# Nanobody edits against a DinB-like domain-containing protein from Bacillales

Target sequence: MLTRPTVNEYPPFYKRYIDLVPEQDLFSFLEQQSKEVDERLRDLPEDKWGYRYAPNKWRLKEVVGHIIDTELIMHFRLFHISRGDHAPLSGFDQEDYIQASPYGAYDPNSLLDYHKNVRQTTLSTLKGLTDDDWLKQGCIDDQPISTRSLAFIIAGHTLHHLNMIKEKYL

Starting nanobody (both chains numbered sequentially): EVQLVESGGGLVQAGGSLRLSCVASGIDIEDHDMAWYRQPPGNERDWVATIVDDETFYADSVKGRFTVSRDNAKNTLYLQMNSLEPEDTATYYCWDHDHQIWGQGTLVTVSS

Here is the predicted structure of the unmutated complex.
Amino acid sequence: MLTRPTVNEYPPFYKRYIDLVPEQDLFSFLEQQSKEVDERLRDLPEDKWGYRYAPNKWRLKEVVGHIIDTELIMHFRLFHISRGDHAPLSGFDQEDYIQASPYGAYDPNSLLDYHKNVRQTTLSTLKGLTDDDWLKQGCIDDQPISTRSLAFIIAGHTLHHLNMIKEKYL
Amino acid sequence: EVQLVESGGGLVQAGGSLRLSCVASGIDIEDHDMAWYRQPPGNERDWVATIVDDETFYADSVKGRFTVSRDNAKNTLYLQMNSLEPEDTATYYCWDHDHQIWGQGTLVTVSS
Repeated sequence: MLTRPTVNEYPPFYKRYIDLVPEQDLFSFLEQQSKEVDERLRDLPEDKWGYRYAPNKWRLKEVVGHIIDTELIMHFRLFHISRGDHAPLSGFDQEDYIQASPYGAYDPNSLLDYHKNVRQTTLSTLKGLTDDDWLKQGCIDDQPISTRSLAFIIAGHTLHHLNMIKEKYL
Repeated sequence: EVQLVESGGGLVQAGGSLRLSCVASGIDIEDHDMAWYRQPPGNERDWVATIVDDETFYADSVKGRFTVSRDNAKNTLYLQMNSLEPEDTATYYCWDHDHQIWGQGTLVTVSS
């Protein structure tokens, strides 16, 4: 079982996501989480996908888009670091990304299929990593981050937003 | 437009204290992950402290001497710096993780 990163392996910004990930096999969790995203959201009525729980909050479709954006970026960081590349990686403005995104025009089933495809690509990357690869460190936000931290961040960030969707949108 | 404006820097003797302020506009700092960084003269920017959901984190070099806090009503992030050392001399920057926005910086000079 891949072990949980220690607090020195990631910028503190990500602690809330990593702490959400339950003590279990991360690969199984990520596979099941992909199914949960699909099962929970696929049959929602179209008007629900445009719903905002408050005036300045994202539409449900945009929350799912943000989950996808974040996984793509965290997956690329993970891939980059797992190859021993120490070049620092850029951050992103999540509001600007959603504002510029095509997600508002997506058919909801197409959006969910996109999330599924992104997760499958993530899983393929993770399955190829060696024990040494998991412990490699790179740099984001001028602080060290390990390959395994990024895998836990993907899981925890998605879980954070699924919990918020359940509480505020469903 | 999101802006962060630092103030409170200056010249202080070793062993002294300063409090830095970072006033935010265009965001509610209560909802954002915030940090302090510093750039010593001629060196790269270093992480100093982070606040996330009122939990605080510190670089080893400042633990026990520096405290990050925020006042949501004033939309202001603070860095209380005690027991200052010449090695703390730097331009201090407030940073909003969510928007990737830096303030302009405030210079702290610690004389021996």

All structures and binding outcomes were predicted by computer rather than measured.

Variant 1. D98Y replaced a CDR3 aspartate that only grazed target F92, D93 and Q94. The variant was predicted to bind far worse than the starting design, which remained the incumbent. No reliable binding mode emerged, so poor room for the ring was only a possible explanation.

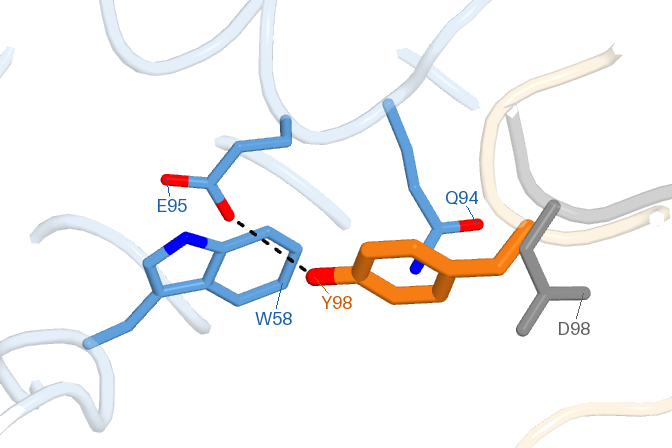
D98Y near target W58, Q94 and E95, with the old side chain gray, the new one orange and target residues blue. Only one of the repeated predictions is pictured each time, with dashes for its possible hydrogen bonds; the text goes by what most predictions agree on, which may be fewer bonds.

Variant 2. H97Y changed a CDR3 histidine that lay against target F13 and Y14 and hydrogen-bonded to Y14 and D141. The modelled interface deteriorated sharply. The nanobody could not be placed with confidence, leaving no contacts to explain why tyrosine fared poorly in this background.

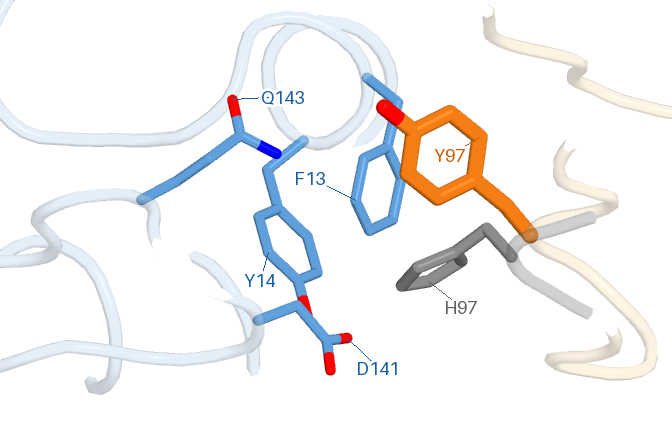
H97Y with target F13, Y14, D141 and Q143.

Variant 3. A35I enlarged a CDR1 alanine in contact with target F13. The edit was predicted to destabilize the complex severely. No dependable arrangement was found, perhaps because the branched side chain took space needed by the target's ring.

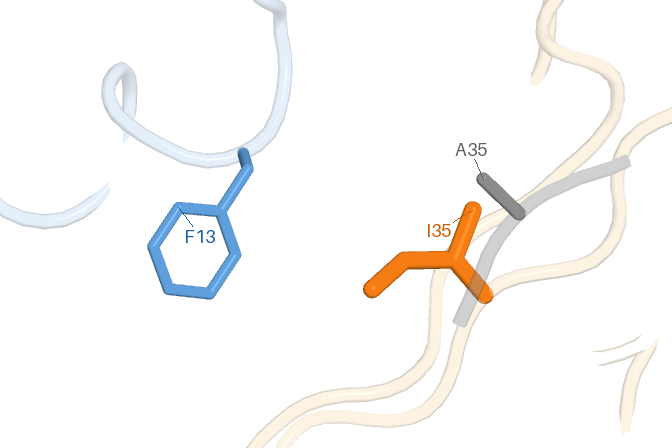
A35I beside target F13.

Variant 4. T50V, H97Y and D98N came together. In CDR2, T50 had rested on target P12 and F13; in CDR3, H97 had engaged target F13, Y14 and D141, while D98 had skimmed target F92 to Q94. This variant was expected to be a stronger binder and became the incumbent. V50 kept the threonine's contacts, plausibly suiting those nonpolar rings better. Y97 retained the packing and the hydrogen bond to target Y14, though not the one to D141. N98 settled against target Q94, forming a hydrogen bond between their backbones. No single edit could be credited, but the effect of H97Y evidently depended on its companions or was outweighed by them.

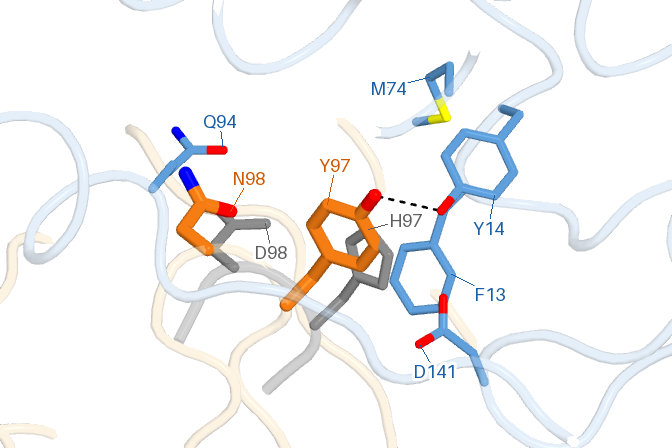
H97Y and D98N with target F13, Y14, M74, Q94 and D141.

Variant 5. V50I added a carbon to the valine touching target P12 and F13. The modelled interface improved, and the edit was carried forward. I50 met the same two residues, probably filling the hydrophobic space beside them more completely.

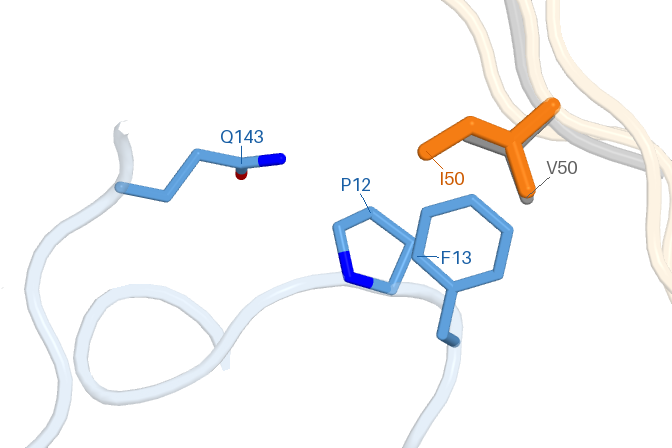
V50I near target P12, F13 and Q143.

Variant 6. W95F shrank the CDR3 tryptophan lying against target F13 and D141. It was predicted to diminish binding greatly. No trustworthy complex resulted; a single ring may have been too small to span both target residues.

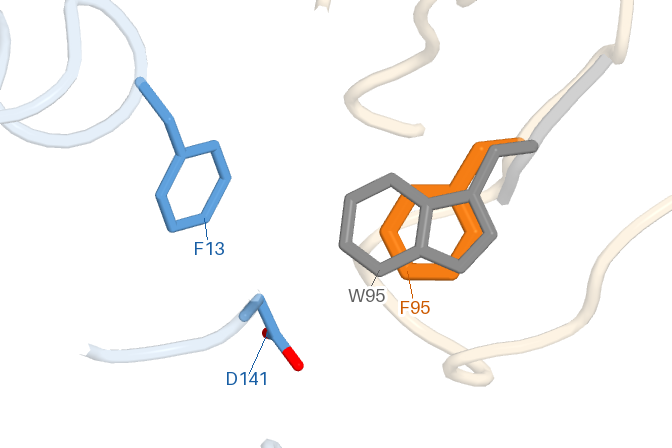
W95F with target F13 and D141.

Variant 7. D31M replaced a CDR1 aspartate that formed a salt bridge with target K57 in the incumbent. A much weaker binder was expected. M31 still touched the lysine but could not complement its charge, the likely cost. The salt bridge between binder E55 and target K15 also disappeared.

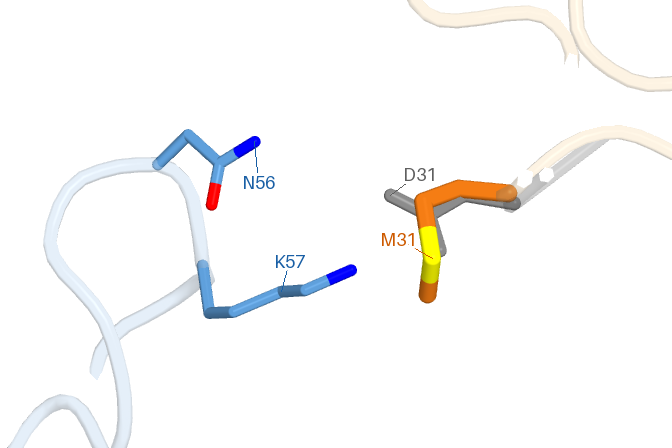
D31M beside target N56 and K57.

Variant 8. D31Y and F57L altered that same partner of target K57 and a CDR2 phenylalanine resting on target P12 and K15. The pair was predicted to destabilize the complex markedly. Y31 lay against target N56 and K57 without a salt bridge, and L57 scarcely reached target P12. Binder W47 lost contact with target Q143, while binder D53 and E55 lost their bridges to target R16 and K15. Lost charge pairing and thinner packing could both have contributed.

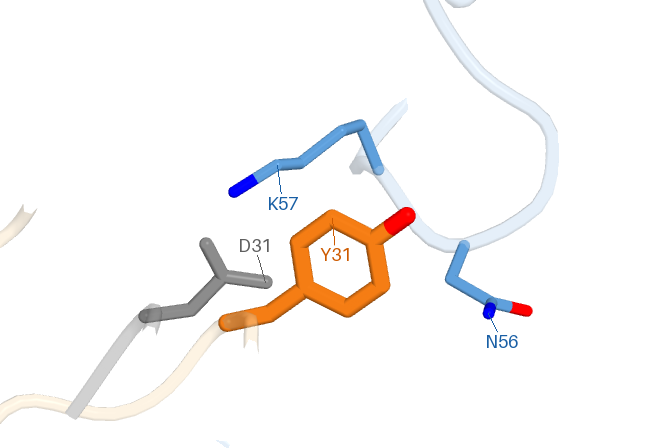
D31Y beside target N56 and K57.

Variant 9. F57I and Q100R changed the ring on target P12 and K15 and a CDR3 glutamine touching target G91 and F92. The variant was predicted to bind far worse. R100 kept the glutamine's contacts and added a salt bridge to target D141, but I57 only brushed target P12. Binder W47, E55 and W95 parted from target Q143, K15 and F13, respectively. The resemblance to variant 8 suggested that F57 supported its neighbors, although it was never edited alone.

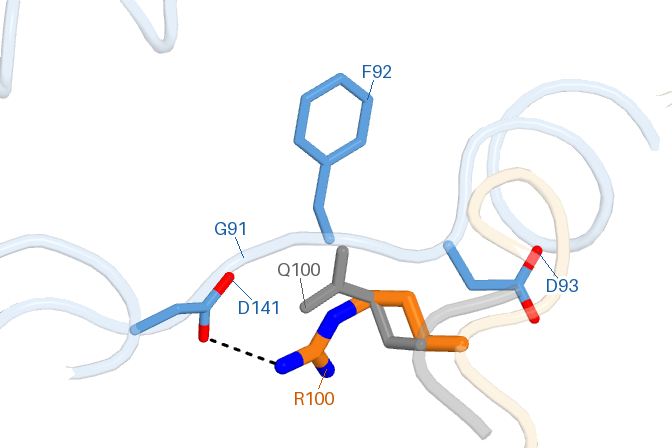
Q100R with target G91, F92, D93 and D141.

Variant 10. D28M, D33S and N98T were combined. In CDR1, D28 had no persistent target contact, whereas D33 touched target F13 and paired with R16; binder N98 shared a backbone hydrogen bond with target Q94. The modelled interface deteriorated severely. Without a credible binding mode the cause stayed unresolved, though removing the charge opposite target R16 was one candidate.

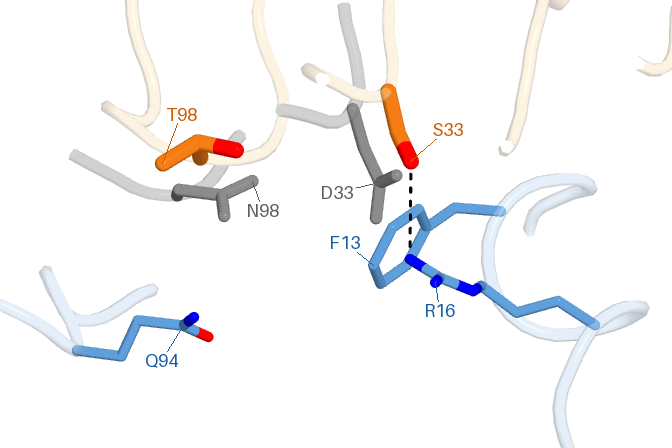
N98T and D33S with target F13, R16 and Q94.

Variant 11. D33Y alone replaced the aspartate that contacted target F13 and bridged to R16. This was expected to be a far weaker binder. Its placement was uncertain, but both the small serine and the bulky tyrosine had now appeared in poor variants, consistent with a need for negative charge here.

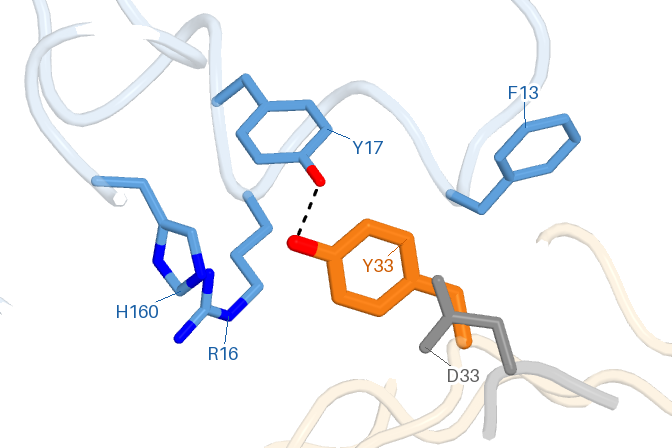
D33Y among target F13, R16, Y17 and H160.

Variant 12. Y97H and N98D restored starting residues, alongside Q100R. Y97 had engaged target F13 and Y14, N98 target Q94, and Q100 target G91 and F92. Together the edits were predicted to diminish binding greatly. H97 touched only target F13, and D98 made glancing contacts without the backbone hydrogen bond. R100 kept the packing and again bridged to target D141, which apparently did not compensate.

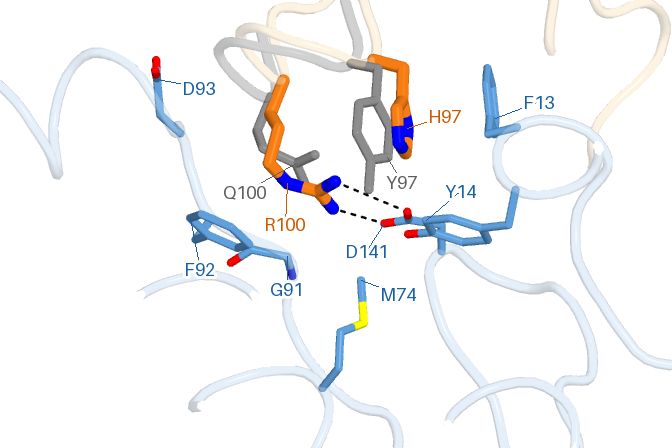
Q100R and Y97H with target F13, Y14, M74, G91, F92, D93 and D141.

Variant 13. I50S put a small polar residue where isoleucine had covered target P12 and F13. The edit was predicted to destabilize the complex severely. No reliable structure emerged, but the result fitted a preference for hydrophobic bulk, as had the progression from threonine through valine to isoleucine.

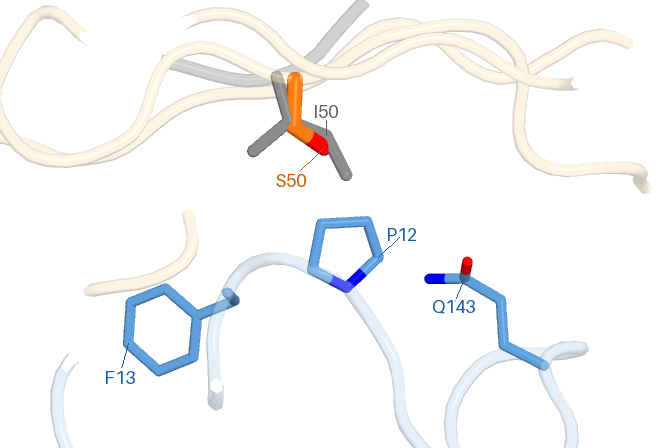
I50S near target P12, F13 and Q143.

Variant 14. N98D by itself reverted the asparagine whose backbone bonded to target Q94. The variant was predicted to bind much worse, and it could not be positioned confidently. This isolated the importance of N98 in the incumbent. The two side chains are similar in size, so aspartate's charge, near target D93 and E95, or its lack of an amide donor was the likely problem. Variant 2 had also paired Y97 with D98.

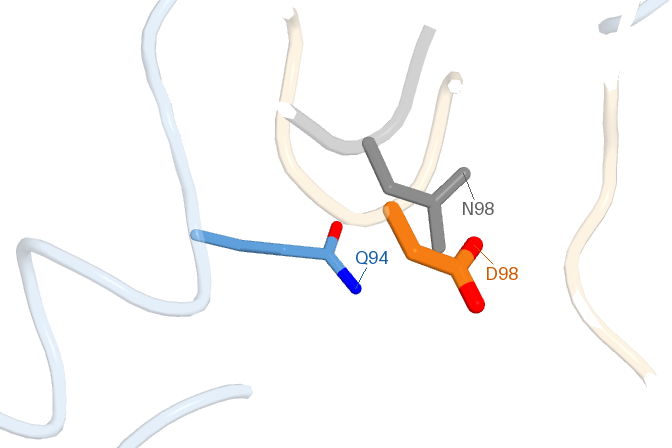
N98D beside target Q94.

Variant 15. H99R and Q100N changed adjacent CDR3 residues. H99 had touched target D93 and E95, hydrogen-bonding to D93, and Q100 had lain against target G91 and F92. The pair was predicted to boost binding, giving a new incumbent. Both positions kept their packing, while R99 formed salt bridges with target D93 and D96 and N100 hydrogen-bonded to the backbone of target G91. Binder Y37 gained hydrogen bonds to target Q143 and the D141 backbone, and binder N98 gained one to target Q94, although binder E55 lost its bridge to target K15. Arginine plausibly suited this acidic stretch, but neither edit was tested alone.

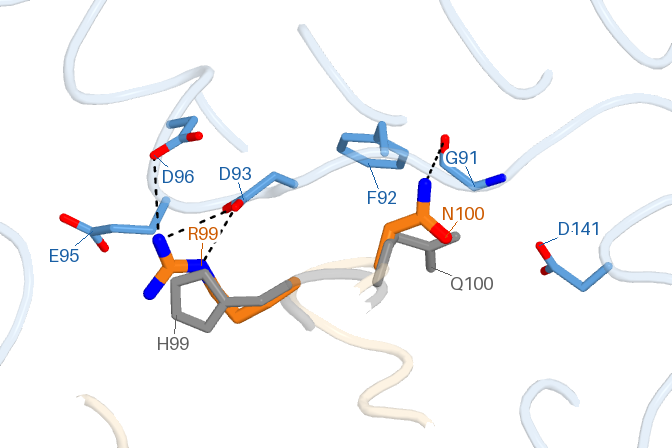
H99R and Q100N with target G91, F92, D93, E95, D96 and D141.

Variant 15 was the best design overall. It carried T50I, H97Y, D98N, H99R and Q100N and was predicted to bind far better than the start, with a confidently modelled interface.

Final sequence: EVQLVESGGGLVQAGGSLRLSCVASGIDIEDHDMAWYRQPPGNERDWVAIIVDDETFYADSVKGRFTVSRDNAKNTLYLQMNSLEPEDTATYYCWDYNRNIWGQGTLVTVSS

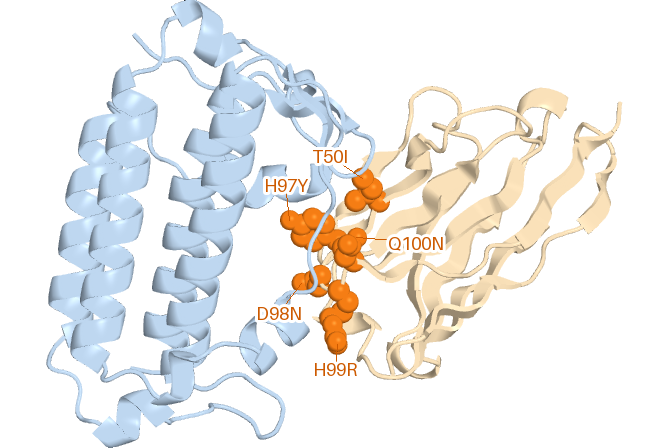
The final complex, with the target pale blue, the binder pale orange and side chains that differ from the start as orange spheres.

The predictions favored a close hydrophobic fit around target P12, F13 and Y14. On the binder this meant isoleucine at 50, tryptophan at 95, a small residue at 35 and probably an aromatic ring at 57, with W47 and V52 adding contacts. Tyrosine at 97 was favored only in designs that also had asparagine at 98.

Around that patch, the predictions favored complementary charges: binder D31 opposite target K57, binder D33 and D53 opposite target R16, and binder R99 opposite target D93 and D96. Neutral asparagines at binder 98 and 100 supplied hydrogen bonds to target Q94 and G91. The predictions argued against removing the binder's acids at 31 or 33, enlarging 35, shrinking 50 or 95, or placing aspartate or tyrosine at 98. An added salt bridge from binder R100 rescued neither variant that lost contacts elsewhere.